# Mutating a nanobody against a Bacteroidota RNA-binding protein

The target is an RNA-binding protein from Bacteroidota, or possibly one domain of it.

Target sequence: MEFSLQGKPHIELNKLLKLLSIAESGGAANQMISDGHILRNSKIETRKRCKLIIGDVIAIQDQDVTILITT

Starting nanobody (VHH) sequence: DVQLVESGGGLVQAGGSLRLSCAASGFTFSDYVMYWGRQAPGKGREWVSGIDDDDGATAYASSVKGRFTISRDNAKNTLYLQMNNLKPEDTALYYCAKIRGGGSGYSPLLENLYWGQGTQVTVSS

Co-folded model of the target and the binder:
Amino acid sequence: MEFSLQGKPHIELNKLLKLLSIAESGGAANQMISDGHILRNSKIETRKRCKLIIGDVIAIQDQDVTILITT
Amino acid sequence: DVQLVESGGGLVQAGGSLRLSCAASGFTFSDYVMYWGRQAPGKGREWVSGIDDDDGATAYASSVKGRFTISRDNAKNTLYLQMNNLKPEDTALYYCAKIRGGGSGYSPLLENLYWGQGTQVTVSS
């Protein structure tokens, strides 16, 4: 699936998880990230407020979900 | 007693516009990220858009980018979806949604949502 930045320079990883309904709160998003459930560009990402830019690929472990960050 | 009641659907010709509303009650609307989803005939339910409770940040599926606008009015406990330049492939039952809660804190996409009853949008060629 794709996520459009709509002209913004980035989106924070924890906010993305909330906006896609994957995490039920900011706290849940932060926990999911710190527990190592998120891959950014095929590497585990643990920075809760990681700034995602165009071309970043986000994958969620144990789910068949891949998110491409786009314009 | 959570209630999400969608309205504003209908029959419209391709290129037309519709504005959907979702009246919310039974929870503190302003504390929740709100979502629109849709289900086309013979297909699974699809995430369409979300709007953050904190700073009002919005997100859209690529299929509707530039054509749909999500908004909210917290004073009226109402979520909106402005749909412009409608296409036949936008034909679906449209739902508003909120996080259901009470789970592990995260879940697969679309699986931890409380859904409204939906409003039908039909786009004819």
């Amino acid at each position: 699936m794709e996520f459009s930045l709509q002209g913004k320079p980035h989106i924070e990883l924890n906010k993305l998880l909330k906006l896609l309904s994957i995490a039920e709160s900011g706290g849940a998003a932060n926990q999911m990230i710190s527990d190592g459930h998120i891959l950014r560009n095929s590497k585990i990402e643990t920075r809760k407020r990681c700034k995602l830019i165009i071309g970043d690929v986000i994958a969620i472990q144990d789910q068949d979900v891949t998110i491409l960050i786009t314009t | 007693d959570v209630q999400l009641v969608e309205s504003g659907g209908g029959l419209v010709q391709a290129g037309g516009s519709l504005r959907l509303s979702c009246a919310a009650s039974g929870f503190t609307f302003s504390d929740y990220v709100m979502y629109w989803g849709r289900q086309a005939p013979g297909k699974g339910r699809e995430w369409v858009s979300g709007i953050d409770d904190d700073d009002g940040a919005t997100a859209y599926a690529s299929s509707v980018k530039g054509r749909f606008t999500i908004s909210r009015d917290n004073a009226k406990n109402t979520l909106y979806l402005q749909m412009n330049n409608l296409k036949p492939e936008d034909t679906a039952l449209y739902y508003c949604a909120k996080i259901r809660g009470g789970g592990s804190g995260y879940s697969p996409l679309l699986e931890n949502l409380y859904w409204g009853q939906g409003t039908q949008v039909t786009v004819s060629s």

The site spans a target helix bearing Lys15, Lys18, Leu19 and Leu20, the following loop from Ser21 to Glu24, and residues near both chain ends. Numbering is sequential along each chain, without an antibody scheme. All structures and binding outcomes here come from computed models of the complex, and none is measured.

## Round 1

Asparagine in place of Val33, in CDR1, ranks higher than the starting design. Valine only grazes target Lys18 and Leu19, whereas asparagine rests against Lys18 and hydrogen-bonds to its backbone, a plausible source of the gain. This variant becomes the current lead.

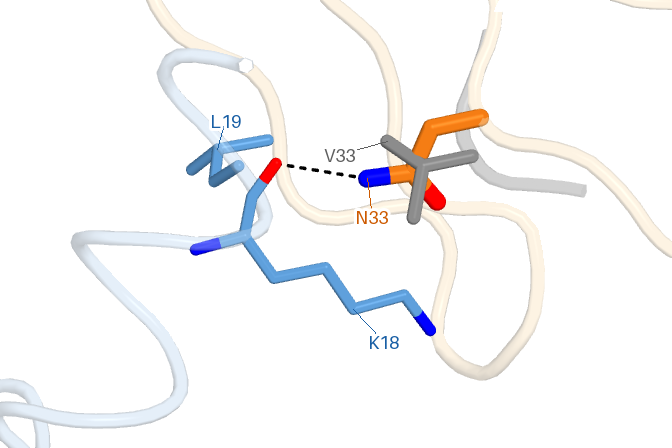
Asparagine (orange) in place of Val33 (gray), with target Lys18 and Leu19 (blue). In every panel, a dashed line is a polar contact in that particular model; a bond that most other predictions lack is treated as absent in the text.

## Round 2

With methionine in place of Ala57 (CDR2) and phenylalanine in place of Leu109 (CDR3), predicted affinity increases. Methionine lies against target Lys8, Ile11, Lys15 and Leu19, a surface alanine scarcely reaches. Phenylalanine keeps target Met1 and Ile22 and trades Leu20 for Val65, while its backbone hydrogen bond moves from Ser21 to Gln63. Either mutation may bury more nonpolar surface, and both are carried forward.

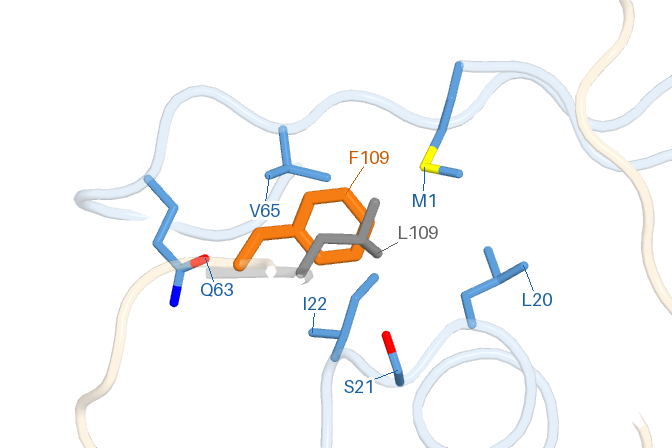
Phenylalanine in place of Leu109, with target Met1, Ile22, Gln63 and Val65.

## Round 3

Aspartate in place of Asn33 (CDR1), with histidine in place of Ile99 (CDR3), is disfavored by the calculation. Aspartate exchanges the bond to the target Lys18 backbone for a salt bridge. Histidine retains isoleucine's contacts with target Ser21 and Glu24 and bonds to the Ala23 backbone. These new interactions may not repay the cost of stripping water from polar groups.

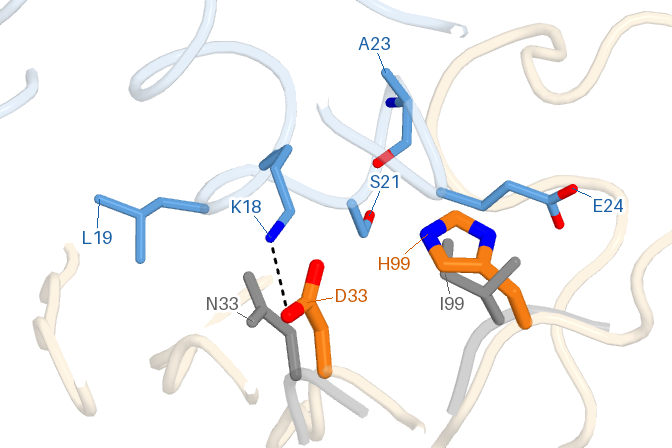
Aspartate and histidine in place of Asn33 and Ile99, with target Lys18, Ala23 and Glu24.

## Round 4

Glutamine in place of Met57 (CDR2) and valine in place of Asn112 (CDR3) sharply reduce predicted binding. Glutamine loses target Lys8 and Ile11, and valine cannot reproduce asparagine's hydrogen bond to the target Ser21 backbone. Either loss could be responsible.

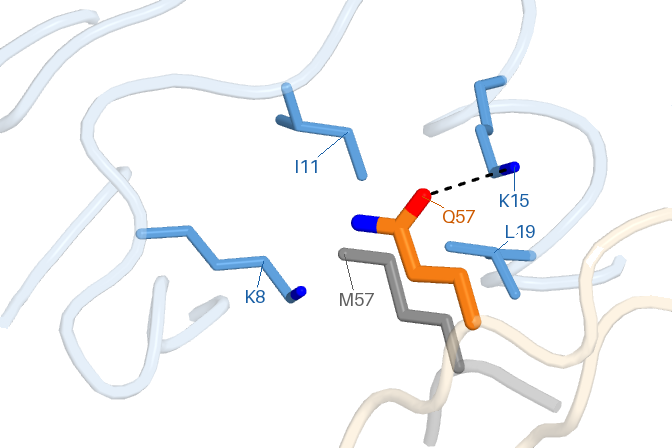
Glutamine in place of Met57, with target Lys8, Ile11, Lys15 and Leu19.

## Round 5

Asparagine in place of Asp53 (CDR2) leaves predicted binding essentially unchanged, and is not adopted. The salt bridge to target Lys18 disappears, while the binder's Ser107 backbone gains a bond to target Gln63. The bridge appears either minor or readily compensated.

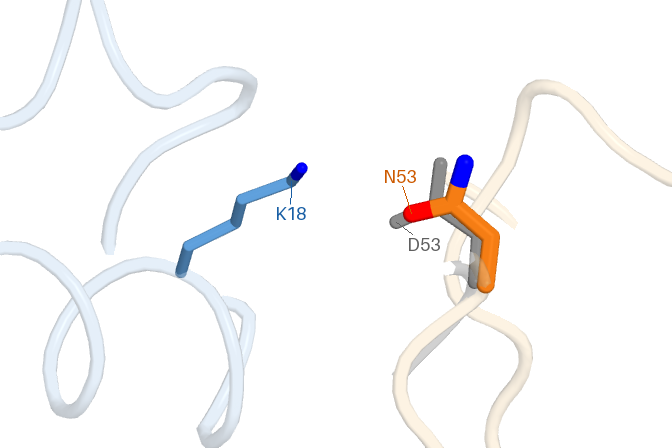
Asparagine in place of Asp53, with target Lys18.

## Round 6

Valine in place of Asn33 (CDR1), with leucine in place of Phe109 (CDR3), ranks far lower than the current lead. Restoring these starting residues removes hydrogen bonds to target Lys18 and Gln63, along with position 109's contacts with target Met1 and Val65. Of the earlier mutations, Met57 alone is evidently insufficient.

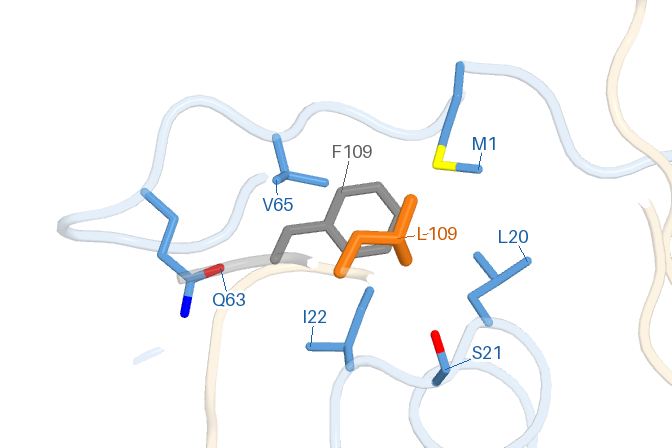
Leucine in place of Phe109, with target Met1, Leu20, Ile22 and Val65.

## Round 7

Tryptophan in place of Asp52 (CDR2) and tyrosine in place of Ile99 (CDR3) are predicted to destabilize the complex severely. In the current lead, aspartate pairs with target Lys15 and isoleucine meets target Ser21 and Glu24. Large rings may not fit here, but the variant's placement is too uncertain to tell.

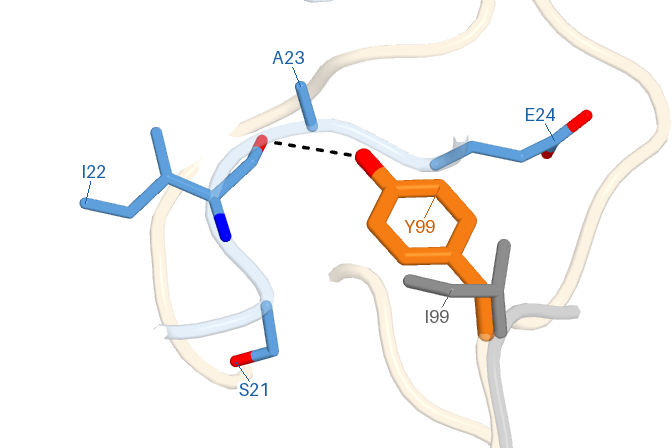
Tyrosine in place of Ile99, with target Ser21 through Glu24.

## Round 8

With aspartate in place of Phe109 (CDR3), predicted affinity decreases. The ring's contacts with target Met1, Ile22 and Val65 vanish, and aspartate finds no lasting partner. A carboxylate is probably ill suited to this hydrophobic patch.

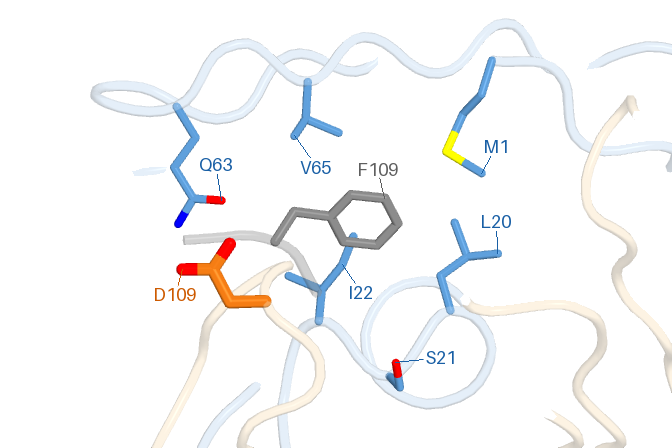
Aspartate in place of Phe109, with target Met1, Ile22 and Val65.

## Round 9

Tyrosine in place of Met57 (CDR2), with histidine in place of Gly101 (CDR3), ranks lower. Tyrosine keeps methionine's partners, adds target Phe3 and bonds to the target Leu5 backbone. Histidine, like glycine, only brushes target Glu24. The contacts do not explain the decline.

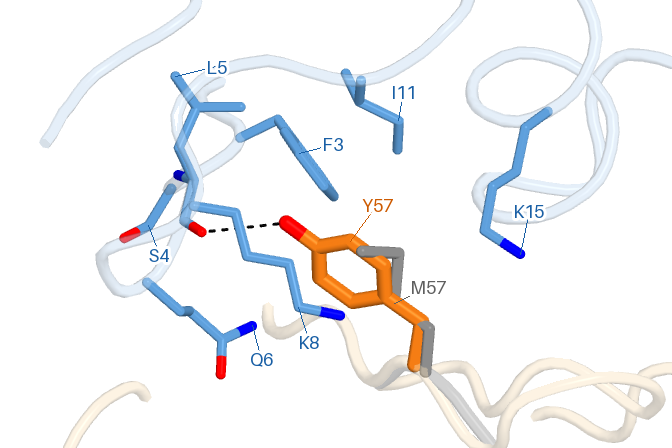
Tyrosine in place of Met57, with target Phe3, Leu5, Lys8, Ile11 and Lys15.

## Round 10

Glutamine in place of Tyr106 and leucine in place of Glu111, both in CDR3, improve predicted binding. Although Tyr106 meets target Met32 and His37 in the starting model, neither position now contacts the target consistently, before or after mutation. The gain therefore has no direct explanation at the interface. Both mutations join the current lead.

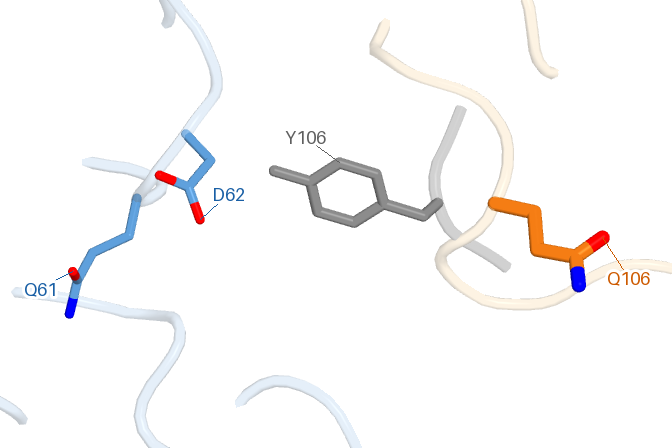
Glutamine in place of Tyr106, with target Gln61 and Asp62.

## Round 11

Isoleucine in place of Ser104 and arginine in place of Asn112, both in CDR3, are strongly disfavored by the calculation. Serine has no regular partner, but asparagine bonds to the target Ser21 backbone. Losing that bond is a possible cause, though the variant cannot be placed reliably.

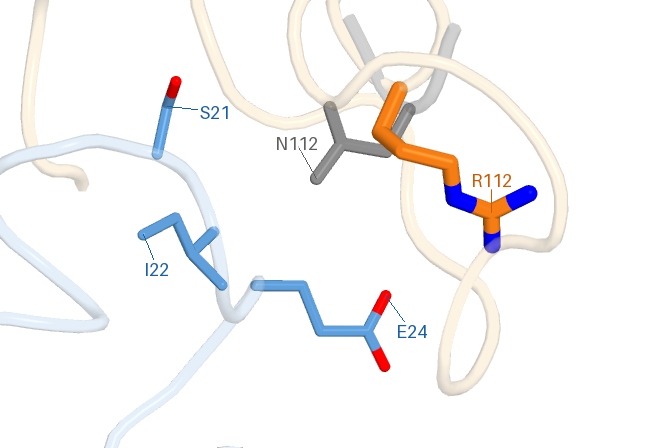
Arginine in place of Asn112, with target Ser21, Ile22 and Glu24.

## Round 12

With tyrosine in place of Pro108 and leucine in place of Phe109, both in CDR3, predicted affinity decreases steeply. No dependable binding geometry emerges. Proline only skims target Gln63 but may stiffen the loop that presents phenylalanine to target Met1, Ile22 and Val65, so either mutation could matter.

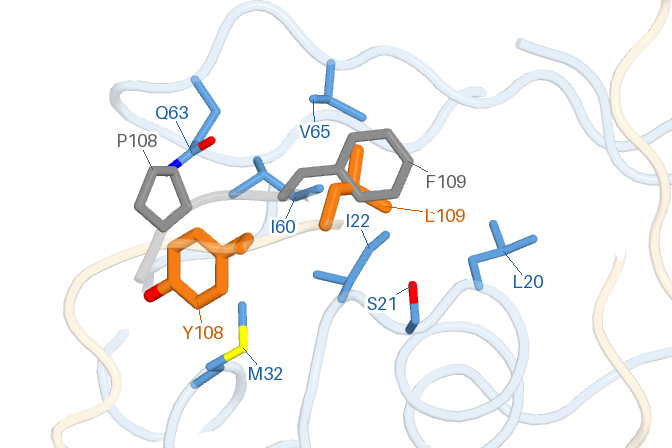
Tyrosine and leucine in place of Pro108 and Phe109, with target Ile22, Gln63 and Val65.

## Round 13

Serine in place of Asp55 (CDR2) is predicted to destabilize the complex. Serine makes no persistent contact, and target Lys15 loses its salt bridges to both Asp55 and Asp52 of the binder. The two carboxylates appear to hold this lysine jointly.

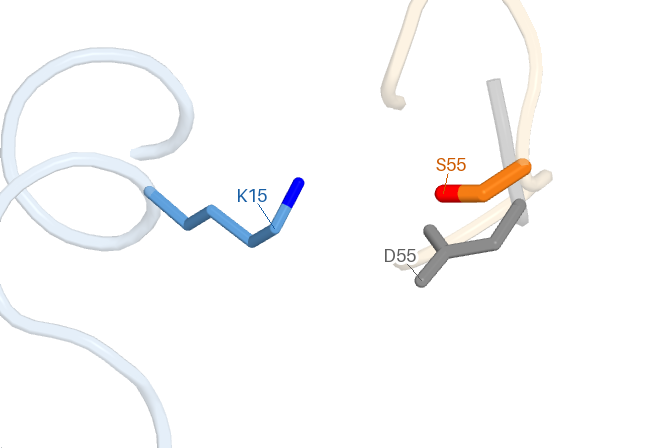
Serine in place of Asp55, with target Lys15.

## Round 14

Glycine in place of Ile99 and serine in place of Gly102, both in CDR3, give a variant that ranks far lower. Position 99 gives up target Ser21 and Glu24, and the new serine only grazes target Gly26. The nanobody shifts and its Asn33 loses the bond to target Lys18, suggesting that isoleucine, a flexible Gly102 or both help seat it.

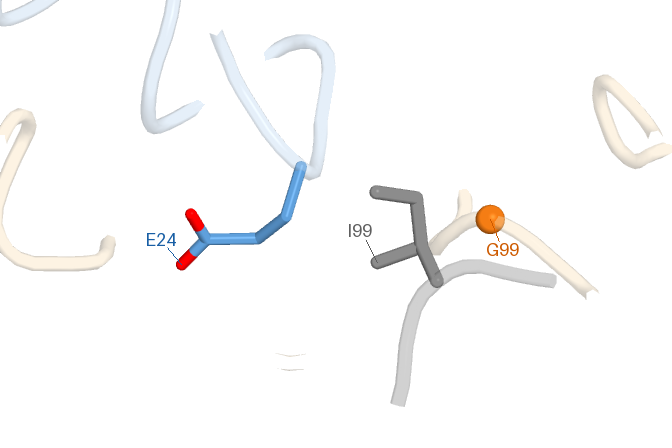
Glycine in place of Ile99 near target Glu24, with the old binder overlaid on the new pose.

## Round 15

With asparagine in place of Ile99 and phenylalanine in place of Ser104, both in CDR3, predicted binding is greatly reduced. Asparagine bonds to the target Glu24 backbone but leaves Ser21, and phenylalanine newly reaches target Met32. Meanwhile, binder framework residue Trp47 loses hydrogen bonds to target Leu20 and Ser21, which may outweigh these additions.

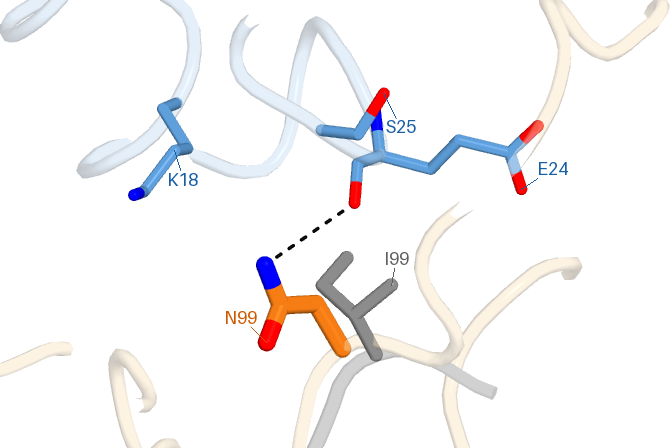
Asparagine in place of Ile99 near target Lys18, Glu24 and Ser25, with the old binder overlaid on the new pose.

## Round 16

Leucine in place of Asn112 (CDR3) is heavily disfavored by the calculation. Leucine touches target Ile22 and Ala23 but cannot bond to the Ser21 backbone, and binder Trp47 again loses its hydrogen bonds. Since the two residues are similar in size, the amide is probably what matters, consistent with the valine and arginine variants.

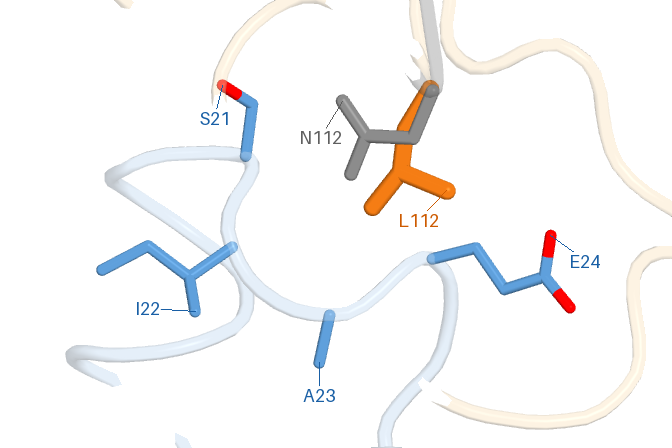
Leucine in place of Asn112, with target Ser21 through Glu24.

## Round 17

Isoleucine in place of Asn33 (CDR1) and glutamine in place of Thr58 (CDR2) cause a large decrease in predicted affinity. Position 58 keeps its backbone bond to target Gln6. Isoleucine lies against target Lys18 and Leu19 without asparagine's hydrogen bond, and the nanobody changes position. Residue 33 is the likelier cause, although it is not tested alone here.

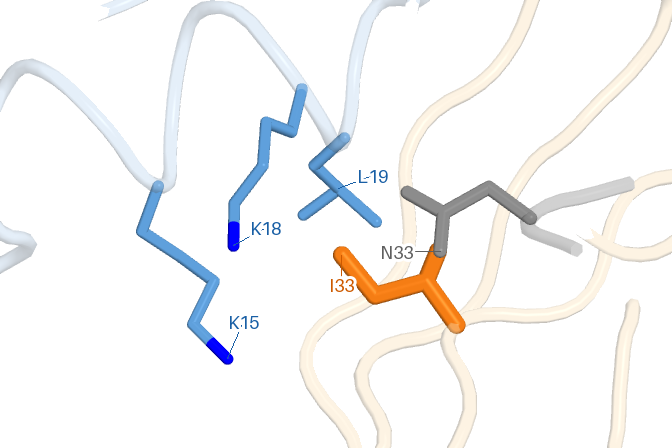
Isoleucine in place of Asn33, with target Lys15, Lys18 and Leu19.

## Round 18

Asparagine in place of Ile99 (CDR3), on its own, ranks far lower than the current lead. As in round 15, it trades contact with target Ser21 for a bond to the Glu24 backbone. Binder Trp47 loses its hydrogen bonds, and binder Met57 leaves target Leu19. This mutation alone thus suffices for a large decline, perhaps because isoleucine keeps the wider interface aligned.

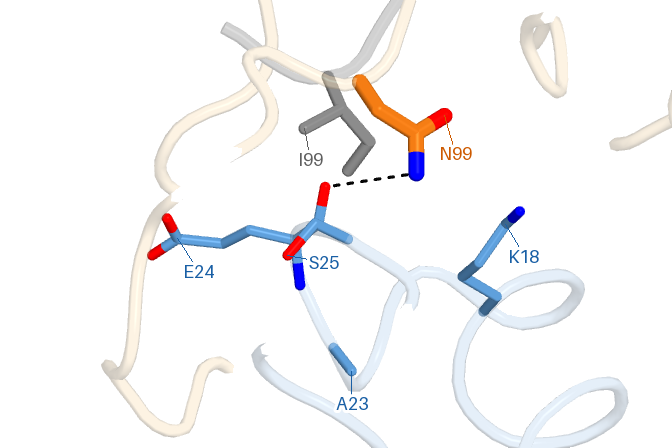
Asparagine in place of Ile99 beside target Lys18, Glu24 and Ser25, with the old binder superposed on the new pose.

## Final design

The best design is the round 10 variant, which ranks far higher than the start. It carries the new residues Asn33, Met57, Gln106, Phe109 and Leu111, and its interface is predicted with confidence.

Final sequence: DVQLVESGGGLVQAGGSLRLSCAASGFTFSDYNMYWGRQAPGKGREWVSGIDDDDGMTAYASSVKGRFTISRDNAKNTLYLQMNNLKPEDTALYYCAKIRGGGSGQSPFLLNLYWGQGTQVTVSS

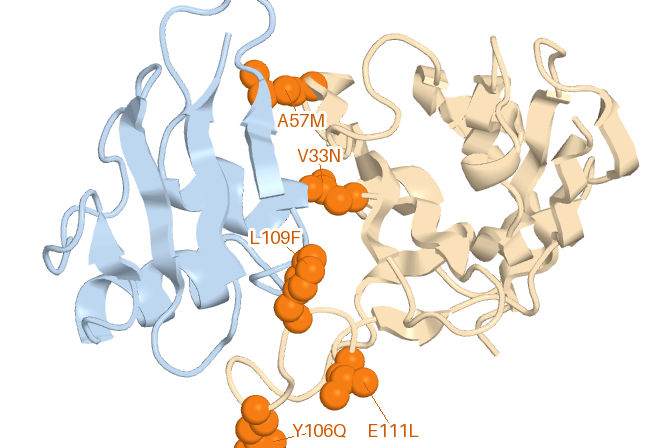
The final complex, with the target pale blue, the binder pale orange and side chains that differ from the start as orange spheres.

## What the target wants from a binder

Along the target helix, the predictions favor binder Asn33 bonded to the Lys18 backbone, and aspartates at 52 and 55 paired with target Lys15. The charge of binder Asp53 seems dispensable. At 57 they favor a flexible, nonpolar methionine across target Lys8, Lys15 and Leu19, although this position is only ever mutated alongside another.

Around target Ser21, they favor hydrophobic isoleucine at binder position 99 and a hydrogen-bonding asparagine at 112. Framework Trp47 also bonds here, and several large declines coincide with the loss of its bonds. Phenylalanine at 109 suits the target's Met1, Ile22 and Val65 patch. Binder Gln106 and Leu111 are favored as a pair for unclear reasons.

The predictions argue against aspartate at 109, asparagine at 99, leucine at 112 and serine at 55. Paired mutations also caution against nonpolar residues at 33 and bulky rings at 52 and 99. Added contacts do not reliably improve predicted binding, especially when they displace existing ones.